# Minibinder design against a Pseudonocardia ester cyclase

The starting design was a 76-residue minibinder that laid its first helix across strands and loops of the target, a Pseudonocardia ester cyclase, with its second helix alongside. All structures were modelled, and every statement about binding is a prediction from those models rather than a measurement.

Target: MAGEPRAYRPDRLLVRTGGGQVDGKAMARARMDTWNSRDRDGYAALYTDDSQVSAPGFTGKGRQGALDLLSVYVTAFPDFRIVPRTVMGDASAGVEECVFEGTHTGPLRSADGPEAAPTGRQVSIGFAGIHSVRSGKILSSRYYFDQLDLLTQLGVLPT

Starting design: MRGYSERELREIKRKSVASTYEASRALLRAFQEIVERNRPNASPEERREYERELERLRRDYEAAREAYEEFMREER

Co-folded model of the target and the binder:
């Protein structure tokens, strides 16, 4: 068998369309990476002024809304790290399943309940993020995690 | 920081099961849509991965739905 098959293919078909546009999988990855590096400018650049951002206890609009969400978690867990488990996407959507790890050393604000004064507790919280993407921008980010699990790990529920 | 009343704790528990159900439904739907758009061009290995992830997400959704429905029955 002497012939070399022309068998090299990328593991997936990635098509770049004009000057650096990327799909929703890459956008979800950039969202995680900018949070892990505290790159506020890179993170805000993923969004438009009309984007919608929501998570348990939070809603925000535009680039500022995205930055406000980051501020909530950087304030409460300055050492946080996001660990990816699953990342998928295409031209119109990005989906991430991750673990958020951090130490609760600053106040944690929430629209759903009282602000949690720092507990000193470490947390490990699974979360999902679902992003709508168009033209290299995130139009919406919706995050899900179990607030009861978080409060339990923080030790702020009655026994 | 203030503690939580019994009513507030029940509401937190309700929100927990409801949000888990909502999250699993949203995640399954989002994956289904991505899979449907990309399956025609997927390799056999990519299709197997799609099937594994969809099956996992369906199981998660079914479990979360049952937990939510159980909680709602107990609240009556």
């Amino acid at each position: 068998m002497a012939g070399e098959p022309r068998a090299y293919r990328p593991d997936r078909l990635l098509v770049r369309t004009g000057g650096g546009q990327v799909d929703g999988k890459a956008m979800a990855r950039a969202r995680m990476d900018t949070w892990n590096s505290r790159d506020r400018d890179g993170y805000a650049a993923l969004y438009t002024d009309d984007s919608q951002v929501s998570a348990p206890g939070f809603t925000g609009k535009g680039r500022q809304g995205a930055l406000d969400l980051l501020s909530v978690y950087v304030t409460a867990f300055p050492d946080f790290r996001i660990v990816p488990r699953t990342v998928m996407g295409d031209a119109s959507a990005g989906v991430e399943e991750c673990v958020f790890e951090g130490t609760h050393t600053g106040p944690l604000r929430s629209a759903d309940g009282p602000e949690a004064a720092p507990t000193g507790r470490q947390v490990s919280i699974g979360f999902a993020g679902i992003h709508s993407v168009r033209s290299g921008k995130i139009l919406s980010s919706r995050y899900y995690f179990d607030q009861l699990d978080l409060l339990t790990q923080l030790g702020v529920l009655p026994t | 920081m203030r503690g939580y009343s019994e009513r507030e704790l029940r509401e937190i528990k309700r929100k927990s099961v409801a949000s888990t159900y909502e999250a699993s439904r949203a995640l399954l739907r989002a994956f289904q849509e991505i899979v449907e758009r990309n399956r025609p061009n997927a390799s056999p290995e990519e299709r197997r991965e799609y099937e594994r992830e969809l099956e996992r997400l369906r199981r998660d959704y079914e479990a979360a739905r049952e937990a939510y429905e159980e909680f709602m029955r107990e609240e009556r």

Binder Y4 and I12 sat against target L157 and L148, respectively. In the middle, binder A23, A26, L27 and A30 covered a patch that included target Y144 and I130. Farther along, binder I34, R37 and N38 gathered around target D90, while R56 on helix 2 paired with target E97. Below, residues belong to the binder unless marked as the target's.

Candidate 1. After E22P, R37K and R56K, predicted affinity was far lower than the starting design's. No reliable pose emerged, so the fate of the arginines' salt bridges to target D90 and E97 was unknown. Proline lacks a backbone NH and may have disrupted helix 1.

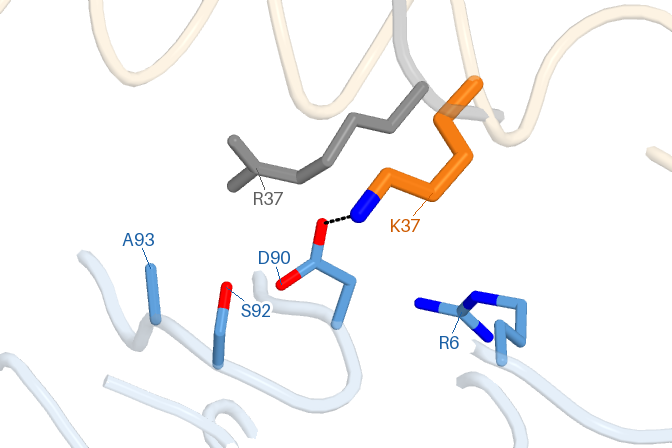
R37K near target D90 and S92, with the old side chain gray, the new one orange and target residues blue. Here and below, any dashes link polar atoms that lie close in one sampled model; the description keeps to bonds found in a majority of the models.

Candidate 2. With A23I, I34M, R37K and N41E, modelled binding weakened sharply. I23 and M34 both touched more of the target, but A30 lost target I130, and K37 kept the salt bridge to target D90 without arginine's hydrogen bond to target S92. Position 41 stayed out of contact. No single cause could be isolated.

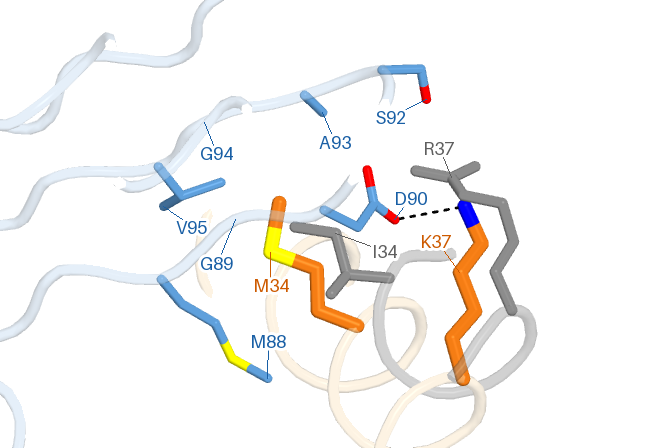
I34M and R37K with target M88, D90, S92 and V95.

Candidate 3. The E22Q, I34A variant was expected to bind more weakly than the starting design. Q22 packed against target Y144, but A34 traded target G89, D90 and A93 for M88. The binder shifted, gaining contacts near its N-terminus while A26 and A30 lost theirs. Alanine was probably too small to hold this end in place.

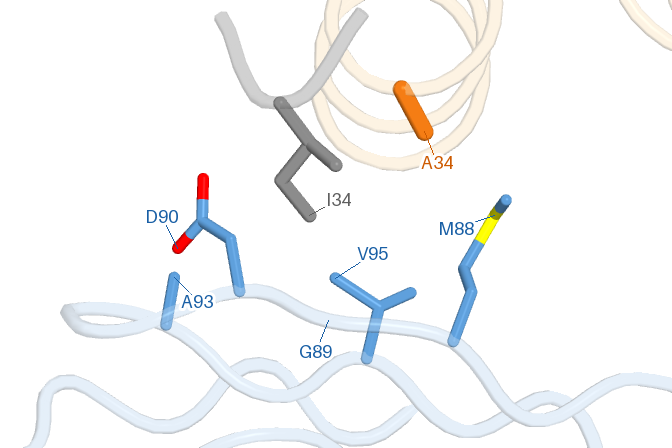
I34A with target M88, G89, D90 and A93.

Candidate 4. After I12N and Y50Q, computed affinity was lower. N12 only grazed target L148, where isoleucine had packed, and Q50 left target M88. N38 also lost its hydrogen bond to target D90. Polar amides were plausibly poor partners for these greasy target side chains.

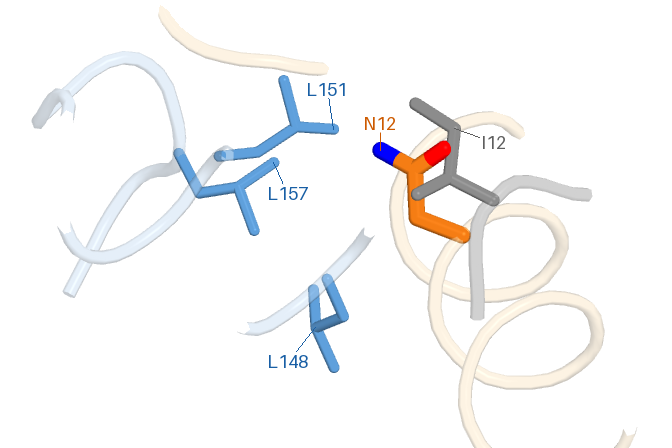
I12N with target L148, L151 and L157.

Candidate 5. With K13S, L27D, N41L and R56K, predicted binding fell steeply, and the complex could not be modelled with confidence. L27 had rested on target E97, A128 and I130. Aspartate there would put a negative charge beside a glutamate and nonpolar surface, a likely but untested cause.

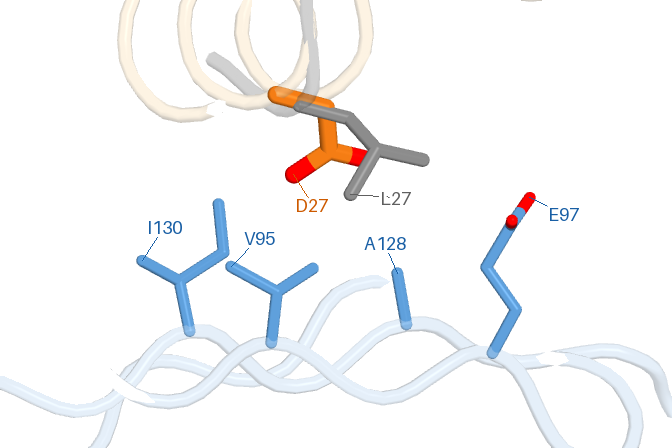
L27D laid onto the earlier design's pose, with target E97, A128 and I130.

Candidate 6. The A23L, E46Y, R56F variant was predicted to bind much more weakly. L23 reached target A128 as well as Y144, but F56 could not replace the salt bridge to target E97, and Y46 made only glancing contact. The pose moved, pairing E53 with target R9 and pulling I12 off target L148.

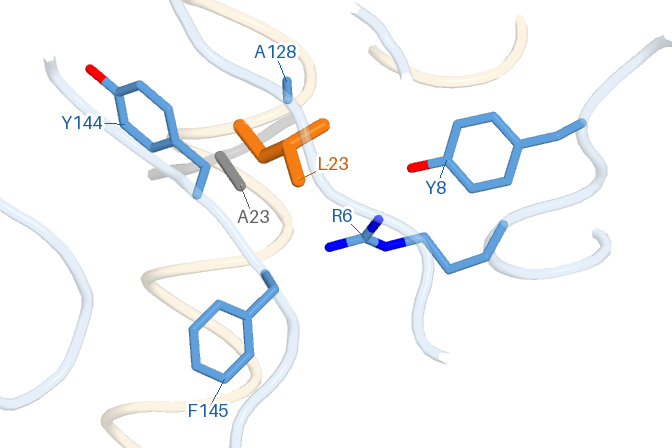
A23L with target A128, Y144 and F145.

Candidate 7. After K15R, F31L, N38Y and Y50F, modelled affinity was far lower. R15 gained a salt bridge to target D112, and L31 still touched target M88. However, Y38 lost the hydrogen bond to target D90, F50 lost contact, and the binder shifted off target A93 and I130. The new charge pair apparently could not offset these losses.

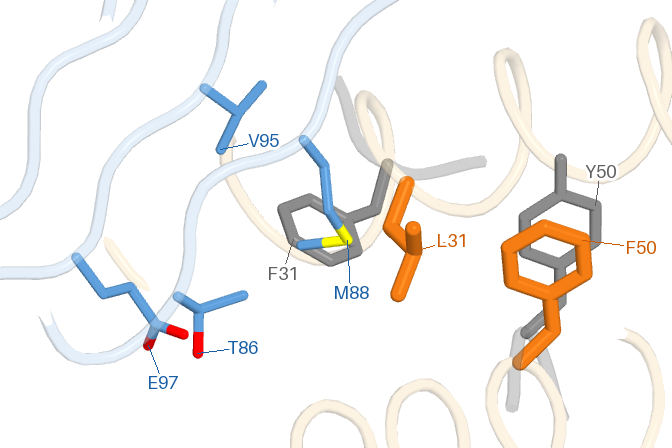
F31L and Y50F with target T86, M88 and V95.

Candidate 8. With K15G, E22D, A26G and N38T, computed binding weakened greatly. G26 no longer packed against target Y144, T38 merely brushed target D90, and R56 came near the like-charged target R85. Positions 15 and 22 had little contact either way, though the glycines may have loosened the helix.

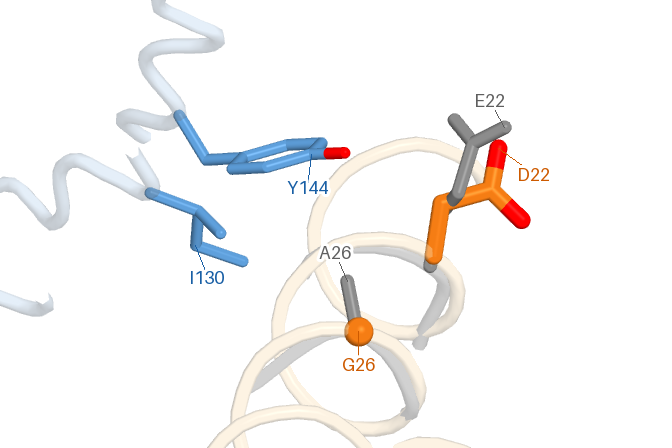
A26G and E22D with target I130 and Y144.

Candidate 9. The E22R, R37I, N41H, E53K variant was expected to bind far more weakly. K53 replaced a like-charge approach to target E97 with a hydrogen bond to target T86, while R22 and H41 hardly engaged. I37 touched target D90 but could not pair with its charge, and N38 lost its hydrogen bond there. Those polar losses probably outweighed the gain.

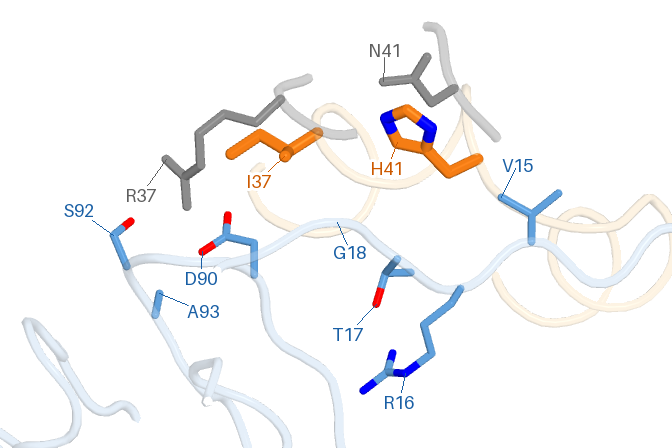
R37I and N41H with target T17, G18, D90 and S92.

Candidate 10. After A30T and E46L, predicted affinity was higher. T30 kept alanine's contact with target I130 and added target V95, suggesting that a small branched side chain filled spare room. Position 46 had no lasting contact before or after, although its share could not be separated. Both substitutions were carried forward in the best design so far.

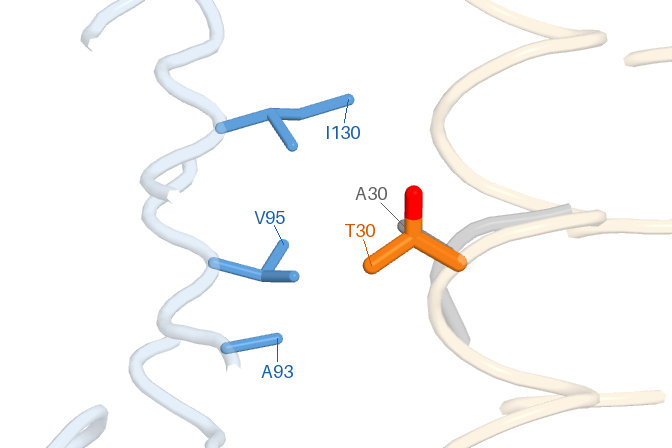
A30T with target A93, V95 and I130.

Candidate 11. With L9M and I34F, modelled binding dropped well below that of candidate 10. M9 settled against target L157 and P158, but F34 exchanged target A93 for M88. T30 lost target V95, and I12 lost target L148. The rigid ring may have fitted poorly and displaced the helix.

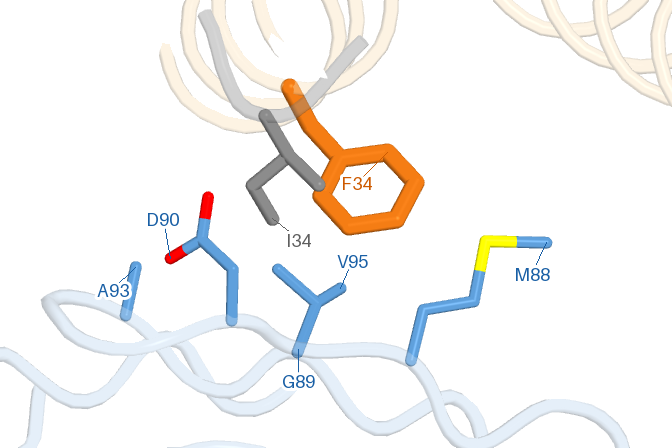
I34F with target M88, G89, D90 and A93.

Candidate 12. The I12V, K13I, A26V variant was predicted to bind more weakly than the best design so far. V12 retained target L148 and L151, I13 gained packing against target L148, and V26 moved from target Y144 to I130. These contacts did not clearly explain the decline.

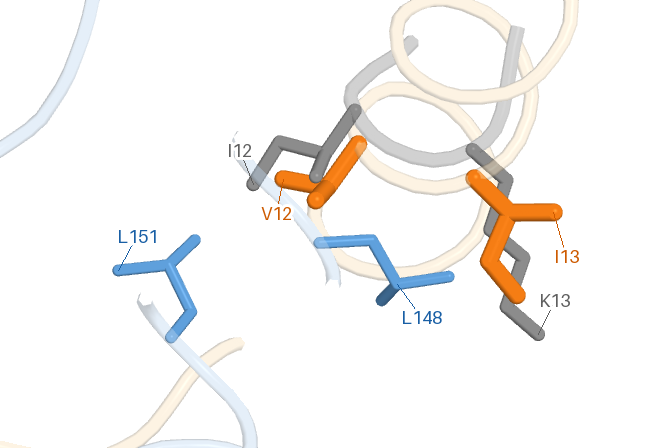
I12V and K13I with target L148 and L151.

Candidate 13. After L9I, S19V, R48A and E49L, computed affinity rose above that of candidate 10. Serine had only skimmed target Y144, F145 and D146, whereas V19 packed against them, and I9 rested on target P158. A48 and L49 made no persistent contact. Fuller nonpolar packing on helix 1 was a plausible explanation, and all four substitutions were kept.

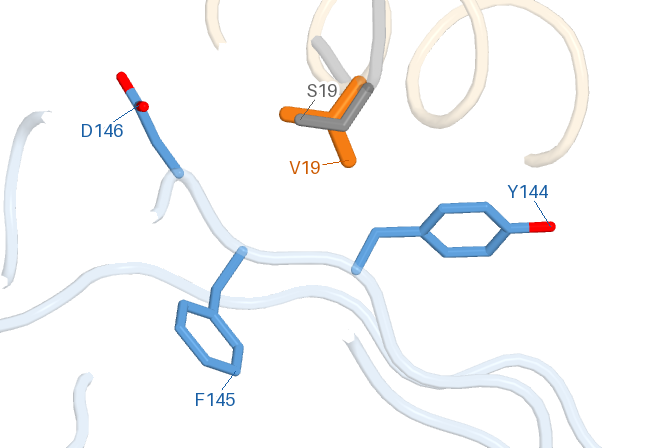
S19V with target Y144, F145 and D146.

Candidate 14. With I34T and E53D, predicted binding was much weaker than for candidate 13. T34 held target D90 but lost G89 and A93. D53 escaped the nearby charge of target E97 but also gave up the glutamate's packing against target M88. Both side chains may simply have been too short.

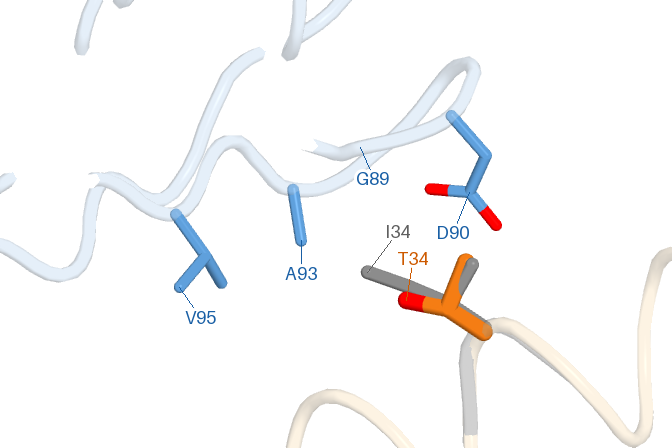
I34T with target G89, D90 and A93.

Candidate 15. The K15N, A26K, R37E, E53V variant was expected to bind far more weakly than the best design so far. It had no dependable pose, so explanations remained tentative. E37 would face target D90 with a like charge, and K26 would put a long, charged chain where alanine had met target Y144.

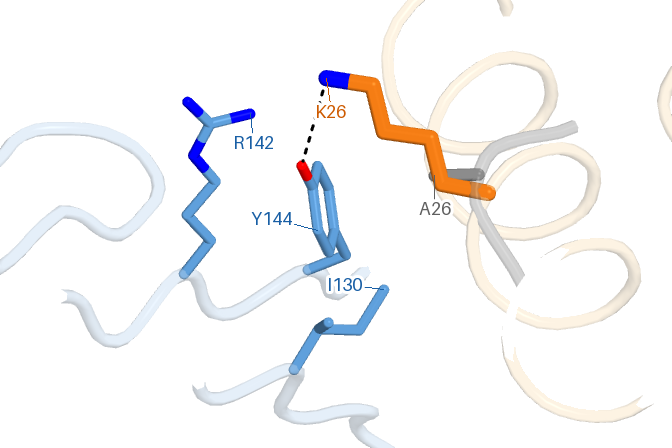
A26K with target I130, R142 and Y144.

Candidate 16. After I12L, T20H and I34M, modelled affinity exceeded that of candidate 13. L12 kept target L148 and L151. H20 hydrogen-bonded to target D146, where threonine had made no stable contact. M34 retained isoleucine's partners and added target V95, and E22 now packed against target Y144. All three substitutions were kept. I34M had also appeared in candidate 2, so its value probably depended on its companions.

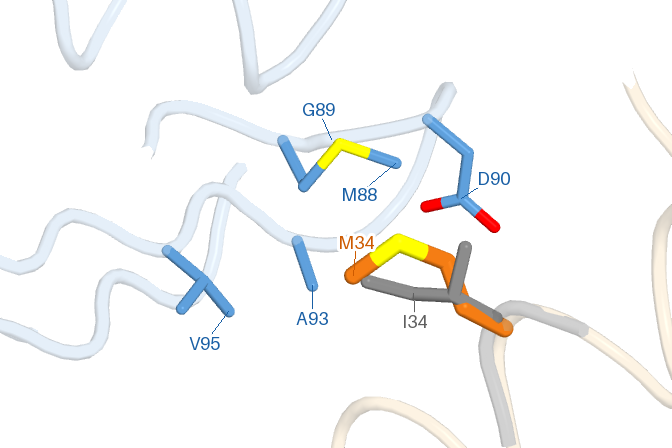
I34M with target G89, D90, A93 and V95.

The best design overall was candidate 16, combining the substitutions of candidates 10, 13 and 16. Its interface was modelled with confidence, and it was predicted to bind far better than the start.

Final design: MRGYSEREIRELKRKSVAVHYEASRALLRTFQEMVERNRPNASPELRALYERELERLRRDYEAAREAYEEFMREER

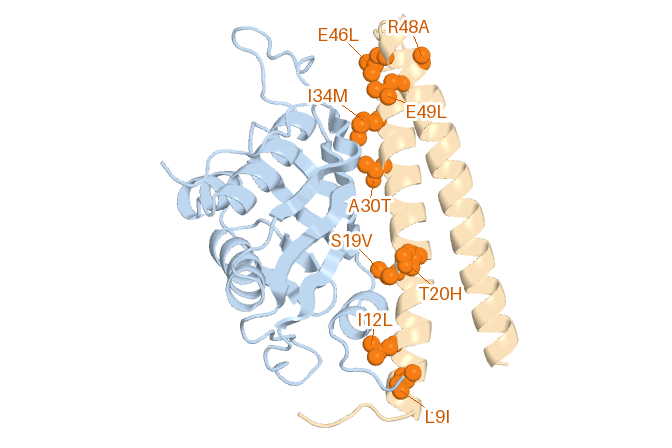
The final complex, with the target pale blue, the binder pale orange and side chains that differ from the start as orange spheres.

The predictions favored a first helix with closely fitted nonpolar side chains and a few polar anchors, though substitutions were always tested in groups. The favored residues were isoleucine or leucine at 12 against target L148 and L151, valine at 19 and alanine at 23 and 26 against target Y144, and L27 over target A128 and I130. Farther along, T30 met target V95 and F31 met target M88. Position 34 suited isoleucine or methionine, which reached target A93, whereas alanine, threonine and phenylalanine did not.

The target's acidic residues were best met by hydrogen-bond donors or positive charges: S16 and H20 for target D146, R37 and N38 for target D90, and R56 for target E97. Every candidate that replaced R37, N38 or R56 was predicted to bind far more weakly. The models also argued against proline or glycine within helix 1, new acidic side chains facing target D90 or E97, and extra contacts gained at the cost of the existing anchors.